# Fitting an antibody to the surface of YafO

A loop methionine, with a tyrosine on one side and acidic residues just beyond it on the other, is the landmark of this site on the mRNA interferase YafO from Alteromonadales. The binder is an antibody Fv. Every structure and binding effect here comes from computation, not experiment.

Target: MEVSVEFSAKLEAGIEQYEFKIKPLQADLEAYFSGIKKPHYLGKDAPFERPEGIESAEVHHLHVFIEGISCLDTWEKSKTSDSYIVYTYGYMNEDAHLVMAIIKDGAHKKCRNHSTMRDFKKIAEEFREKC

Starting Fv: VH: EVKLEESGGGLVQPGGSMKLSCAASGFNILRRHFDWVRQSPEKGLEWVAEIKNKFYNYAIHYAESVKGRFTVSRDDSKSSVYLQMNSLRAEDTGIYYCSGSKMQYWGQGTLVTVSA VL: QVVLTQSPGIMSASPGEKVTITCSASSSVNKLYWFQQKPGTSPKLWIYSTSKLMSGVPARFRGSGSGTSYSLTISRMEAEDAATYYCQQSSSKSATFGGGTKLEIK

Modelled complex:
């Protein structure tokens, strides 16, 4: 089976704003999701449990370390940060992944926002319907 | 190519015990849930148990007919899933399948015969 | 626990004939699955999420239904469609299969 990683249209539309390099990140995520290796800047990976109903959409947050933003002491202790890659994966094709957001700072607070999480849930459900 | 292979079946007396193994290859099992499903002429296909992946704390659910007698486990480092069967009864006789990823993948099955 | 009742238990169909197999649930289910099994082989997932065909399943197959009533339809029976068909549902804590429908070619 072949792992794939896509980026949502909303995220792709905002790419110039964030000045980050999708191709190197895509390759690293492919290696991670394949089980080949976990790049050192990827940390704790867990599903969101809130708000109610999010669980069925398999919306996950993957902590990332970002130089100049993340706290190194916290990272070395727990592999957690306030920077997330928010993603989902396919319903039948569990090797198909969709990155819905890259939150460089303030991720914990942003993901407490009900409207933000509802949007993630909706995008994830659409992806999982076709995959 | 994805492959599931069950082993460990055979003949056992009522009240006895048996452990089945399921070896997975050709895909990363870390994100997958697995089921045990058995089949007999009398009952057809019967779901036995599910074990969820690491991200769901390996949560396990059993059919009422086997609860308290059967135990599912998995070892992700060995790409393997197990079914420990205790206090076996004649009605547990059947072909036991390991199935994964929303029952998309099935092994060939292993026969368990519980007979005096 | 959700009980799935399939009807008929066994049936025969001539080549080209339309075939309908039903699956009735004791309480409402969200998504229903169909499996095909031929003698001496493991079950194959055939239809998922009520109406979606697995890769390689001929277009003559159709799944439909909602709530407590579901069906598998073959628009034109082929000899290779002779098999036992099982419906299945799952929840977060359990799964159940129907009793099966053995479909034979005349």
């Amino acid at each position: 089976m072949e792992v794939s990683v896509e980026f949502s249209a909303k995220l792709e539309a905002g790419i110039e704003q964030y000045e980050f390099k999708i191709k190197p990140l895509q390759a690293d995520l492919e290696a991670y999701f394949s089980g080949i290796k976990k790049p050192h800047y990827l940390g704790k990976d867990a599903p969101f449990e809130r708000p109610e109903g999010i669980e069925s959409a398999e919306v996950h947050h993957l902590h990332v370390f970002i130089e100049g933003i993340s706290c190194l002491d916290t990272w070395e202790k727990s592999k957690t940060s306030d920077s997330y890659i928010v993603y989902t994966y396919g319903y039948m094709n569990e090797d198909a992944h969709l990155v819905m957001a890259i939150i460089k700072d303030g991720a914990h607070k942003k993901c407490r926002n009900h409207s933000t999480m509802r949007d993630f849930k909706k995008i994830a459900e659409e992806f999982r319907e076709k995959c | 190519e994805v492959k599931l292979e069950e082993s460990g079946g055979g003949l056992v007396q009522p009240g006895g015990s048996m452990k089945l193994s399921c070896a997975a290859s050709g895909f990363n099992i870390l994100r997958r849930h697995f089921d045990w499903v058995r089949q007999s002429p009398e009952k057809g296909l019967e779901w036995v148990a599910e074990i969820k992946n690491k991200f769901y704390n390996y949560a396990i659910h059993y059919a009422e007919s086997v609860k308290g007698r059967f135990t599912v486990s998995r070892d992700d480092s060995k790409s393997s899933v197990y079914l420990q069967m205790n206090s076996l009864r004649a009605e547990d006789t059947g072909i036991y399948y390991c199935s994964g990823s929303k029952m998309q993948y099935w092994g060939q099955g292993t026969l368990v015969t519980v007979s005096a | 626990q959700v009980v799935l009742t399939q009807s008929p238990g066994i049936m025969s169909a001539s080549p080209g004939e339309k075939v309908t197999i039903t699956c009735s649930a004791s309480s409402s289910v969200n998504k229903l699955y169909w499996f095909q099994q031929k003698p001496g082989t493991s079950p194959k997932l055939w239809i998922y999420s009520t109406s979606k065909l697995m890769s390689g399943v001929p277009a003559r197959f159709r799944g439909s239904g909602s709530g407590t009533s579901y069906s598998l339809t073959i628009s034109r029976m082929e000899a290779e469609d002779a098999a036992t068909y099982y419906c299945q549902q799952s929840s977060s804590k359990s799964a159940t299969f129907g009793g099966g429908t053995k479909l034979e070619i005349k």

Numbering runs sequentially along each chain, not by an antibody scheme. H: and L: mark the heavy and light chains, and target residues have no prefix.

At the outset, that methionine, M92, lies against H:Q104, L:Y48 and L:M54. H:R32 pairs with E94 and D95, H:K102 also engages E94, and H:R31 reaches D45.

## Trial 1

Once H:F27V/H:Y56R/H:S101K/H:Q104M is introduced, the predicted interaction weakens sharply. H:R56 forms a salt bridge with E58, but H:V27 loses M1, and CDR-H3 gives up hydrogen bonds to E94 and the backbone of Y91 and M92. That loosened grip is a plausible cause, though the changes are not separated.

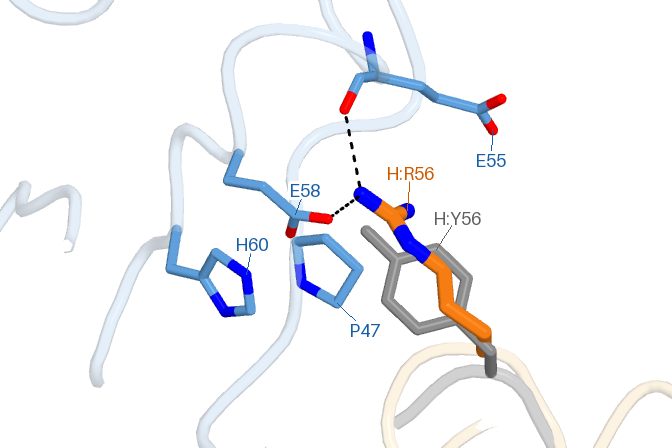
H:Y56R, with the old side chain gray, the new one orange, and target residues P47, E55, E58 and H60 blue. Throughout, dashed lines are the polar contacts of just the one model drawn; the text goes by what most predictions agree on, which may be fewer bonds.

## Trial 2

Following H:F27R, the target is expected to be bound about as well as by the working design, still the starting Fv. The CDR-H1 contact with M1 disappears, as does the bridge from H:K102 to E94, so the ring seems dispensable. The change is not kept.

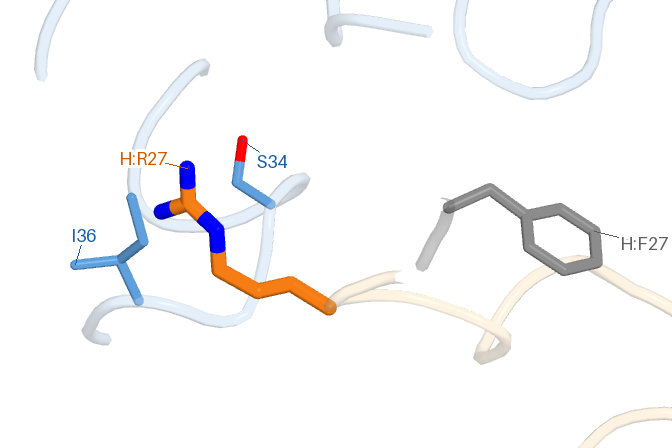
H:F27R near S34 and I36, with the old binder superimposed on the new pose.

## Trial 3

With H:R31Y in place, modelled binding falls. Tyrosine still rests against F33 but loses arginine's salt bridge to D45 and hydrogen bond to Y87. It probably retains the bulk without the polar contacts that pay for it.

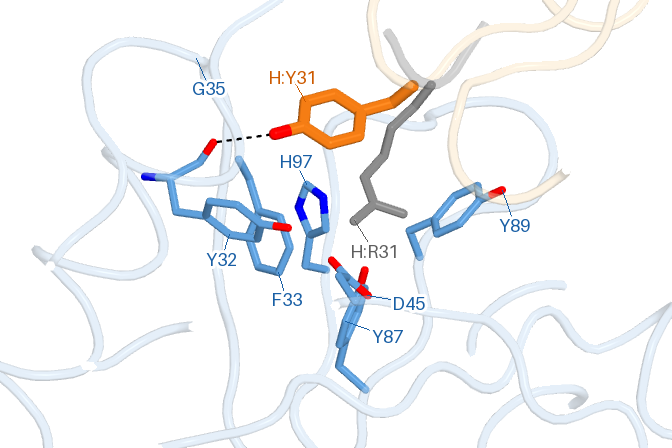
H:R31Y beside F33, D45 and Y87.

## Trial 4

As a variant of the working design, H:F27P/H:R31T/H:Y56E/H:S101G is a much weaker predicted binder. The Fv shifts, and H:T31 bonds to D95 in place of the old D45 and Y87 contacts. H:E56 bonds to H60 and Y89 but brings negative charge beside E58. H:G101 lacks the hydroxyl that held E94, and H:P27 leaves M1. Any of these could contribute.

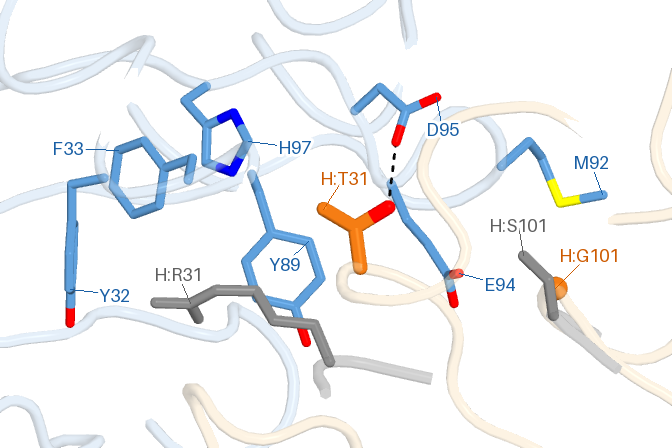
H:R31T and H:S101G with F33, M92, E94 and D95.

## Trial 5

Once H:R31G is introduced, the computed interaction strengthens, and this becomes the working design. Arginine's contacts with F33, D45 and Y87 vanish, but H:F55 moves from D45 onto Y32 and F33, and H:H33 gains a hydrogen bond to Y89. Glycine may open room for aromatic packing that tyrosine would obstruct.

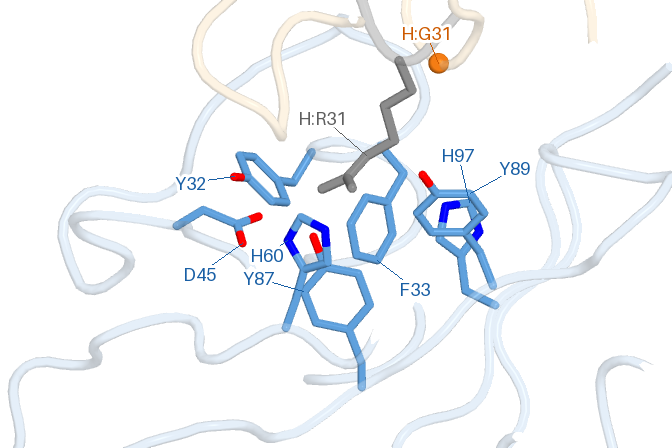
H:R31G among Y32, F33, D45, Y87 and Y89.

## Trial 6

Following H:N53Y/L:S92D, the target is predicted to be bound far worse than by the working design. Beforehand, H:N53 in CDR-H2 only grazes Y89, and L:S92 in CDR-L3 only grazes E55. The variant cannot be placed reliably, so there are no new contacts to interpret.

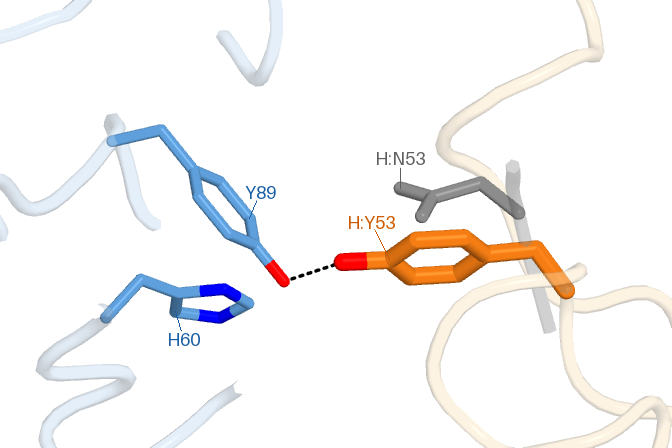
H:N53Y near H60 and Y89.

## Trial 7

With L:Y48S in place, predicted binding falls steeply. This framework tyrosine lies against Y91 and M92, and with serine the model finds no dependable orientation. Serine is presumably too small to support that loop.

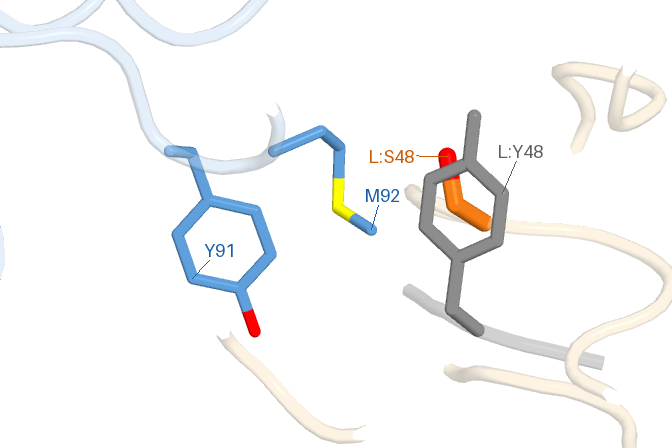
L:Y48S beside Y91 and M92.

## Trial 8

As a variant of the working design, H:N53Y alone is computed to be a far weaker binder. A glancing contact with Y89 again gives way to an uncertain placement, enough to account for trial 6. The larger ring may not fit among its present neighbours.

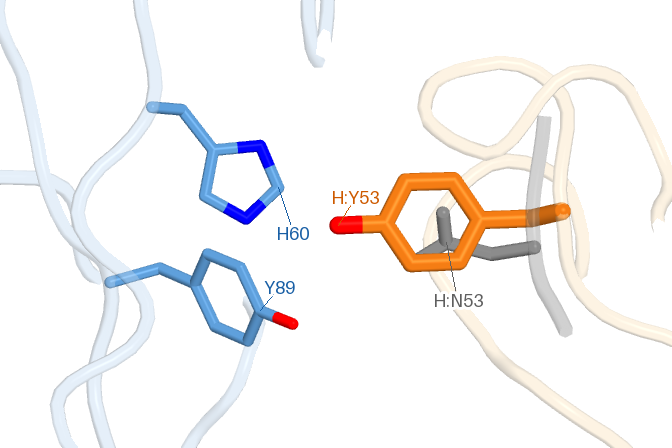
H:N53Y with H60 and Y89.

## Trial 9

Once L:S92D is introduced alone, the predicted interaction persists essentially unaltered. Aspartate puts a negative charge near E55, which serine hardly reaches, and this peripheral position apparently tolerates it. The working design keeps serine.

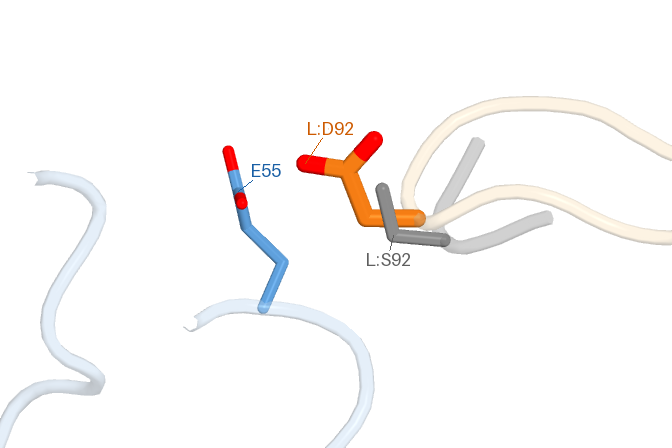
L:S92D next to E55.

## Trial 10

Following H:L30W/L:S92K, the target is expected to be held much less well. Both positions trade marginal contacts for definite ones: tryptophan against Y32 and F33, lysine bridging to E55. However, H:F55 retreats from those rings to D45 and H60, and H:H33 releases Y89. Tryptophan may be competing for the surface gained in trial 5.

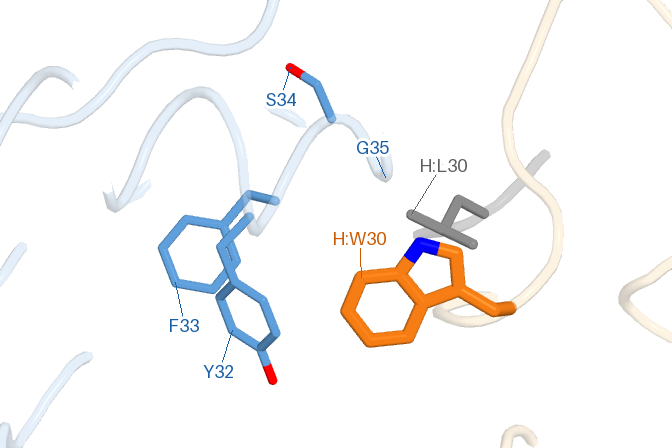
H:L30W against Y32, F33, S34 and G35.

## Trial 11

With H:G31R/H:N53Y/H:F55P/L:S51N in place, modelled binding rises, and all four changes enter the working design. The restored arginine recovers F33, D45 and Y87, while H:P55 sits against D45. H:Y53 now hydrogen-bonds to Y89, which H:H33 and H:Y56 release. L:N51 makes no lasting contact.

The tyrosine so costly in trial 8 is thus accommodated. Perhaps the compact proline reshapes CDR-H2 to admit it, but no variant isolates that effect.

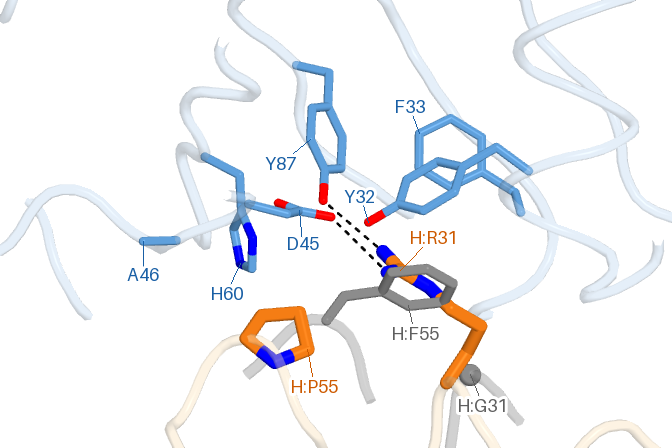
H:F55P and H:G31R with Y32, F33, D45, H60 and Y87.

## Trial 12

As a variant of the new working design, H:N28T is predicted to be about equally effective, and is not adopted. Threonine stays against S34 without asparagine's backbone hydrogen bond. H:L30 picks up G35 and H:Y105 leaves M1, so small gains and losses may cancel.

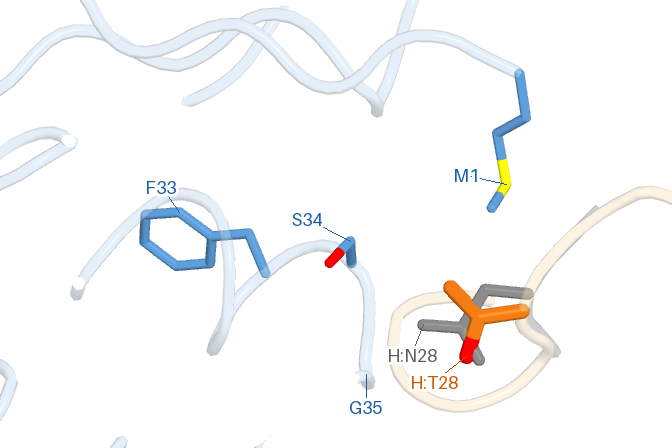
H:N28T near M1, F33, S34 and G35.

## Trial 13

Once H:F27V/L:Y48M is introduced, the computed interaction weakens. Methionine still touches Y91 and M92, but H:K102 loses its bond to the Y91 backbone, and H:V27 and H:Y105 are off M1. Since H:F27 was replaceable in trial 2, suspicion falls on the missing L:Y48 ring, although both the substitute and the background differ here.

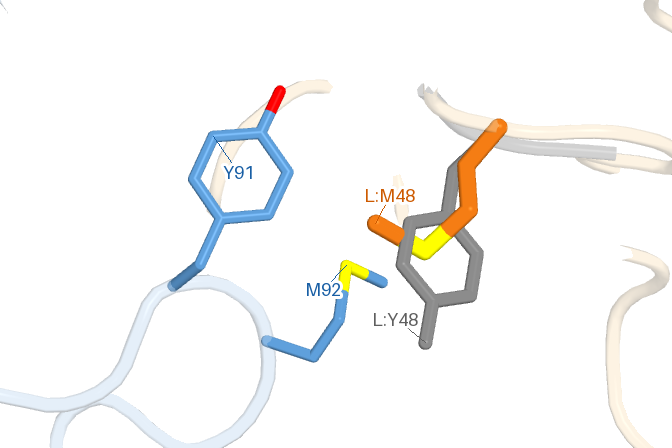
L:Y48M against Y91 and M92.

## Trial 14

Following H:L30V/H:Y53F/H:Y56P/H:S101E, the target is predicted to be bound far more weakly. H:V30 remains peripheral, while replacing the tyrosines removes hydrogen bonds to Y89 and E58. H:E101 reaches the E94 backbone but sets a carboxylate beside E94 and D95. The Fv shifts, and H:R32 and H:K102 lose their E94 salt bridges, consistent with repulsion there.

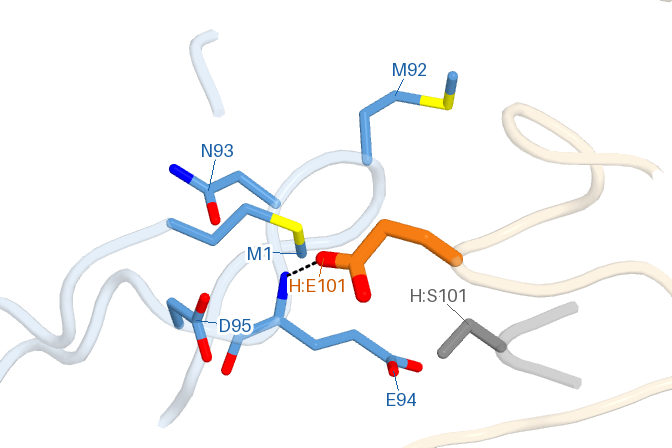
H:S101E among M1, M92, N93, E94 and D95.

## Trial 15

With H:Y56K/H:S101G/L:K31E/L:S92D in place, expected binding falls. H:K56 keeps P47 and pairs with E58, L:E31 bonds to Y91, and L:D92 stays clear of the target. Glycine, however, forfeits the hydrogen bond to E94, and H:K102 loses its polar links to Y91 and E94. These losses may outweigh the gains.

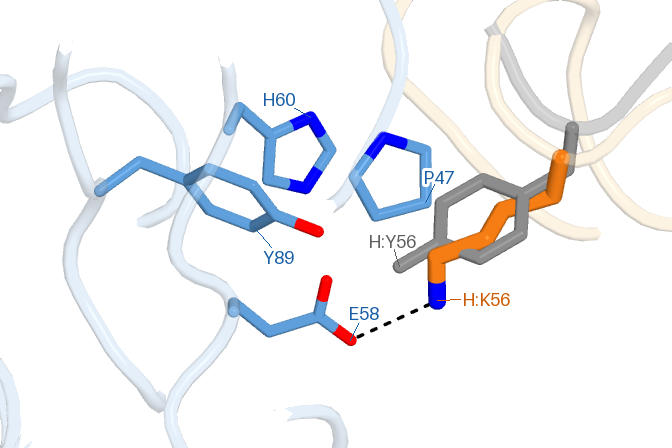
H:Y56K with P47, E58, H60 and Y89.

## Trial 16

As a variant of the working design, H:G26N/H:F34L is a stronger predicted binder, and both changes are kept. Neither new CDR-H1 residue holds a target contact, and M1 loses both its faint touch with H:G26 and its packing with H:Y105. The contacts do not explain the gain.

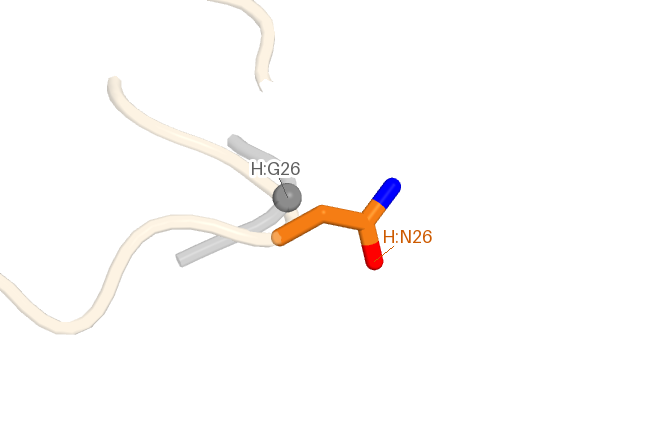
H:G26N, with no target residue near enough to draw.

## What this target wants

The best design overall carries H:G26N/H:F34L/H:N53Y/H:F55P/L:S51N and is predicted to bind far better than the starting Fv.

Final Fv: VH: EVKLEESGGGLVQPGGSMKLSCAASNFNILRRHLDWVRQSPEKGLEWVAEIKYKPYNYAIHYAESVKGRFTVSRDDSKSSVYLQMNSLRAEDTGIYYCSGSKMQYWGQGTLVTVSA VL: QVVLTQSPGIMSASPGEKVTITCSASSSVNKLYWFQQKPGTSPKLWIYSTNKLMSGVPARFRGSGSGTSYSLTISRMEAEDAATYYCQQSSSKSATFGGGTKLEIK

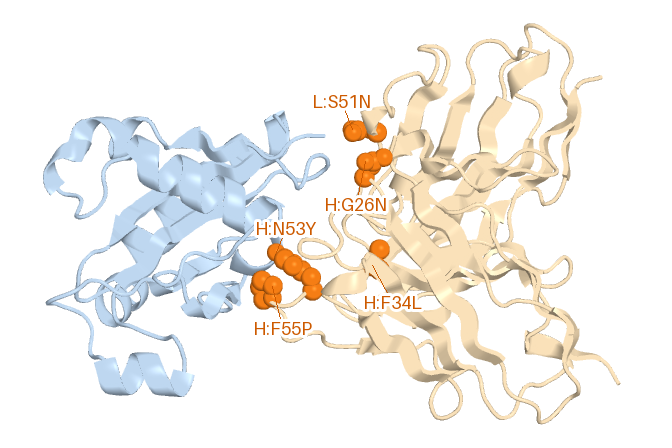
The final complex, with the target pale blue, the binder pale orange, and side chains that differ from the start as orange spheres.

The predictions favor a close hold on the loop from Y91 to D95. Its nonpolar part suits an aromatic ring at L:Y48, accompanied by L:M54, while L:Y33 bonds to Y91 and H:K102 and H:Q104 bond to the backbone. Its acidic end suits the positive charges of H:R32 and H:K102 and the small hydroxyl side chain of H:S101. L:K52 adds a salt bridge to E129.

Across the site, the favored arrangement has arginine at H:31 reaching F33, D45 and Y87, proline at H:55 against D45, and tyrosines at H:53 and H:56 bonding to Y89 and E58. These choices appear coupled: glycine outperforms arginine at H:31 in the starting background, and H:Y53 is accepted only alongside other changes.

The predictions argue against shrinking L:Y48 or putting tyrosine at H:31. Every variant replacing H:S101 and H:Y56 also fares worse, though the two always change together and with others. Designs that add salt bridges to E55 or E58 while disturbing existing contacts do not come out ahead.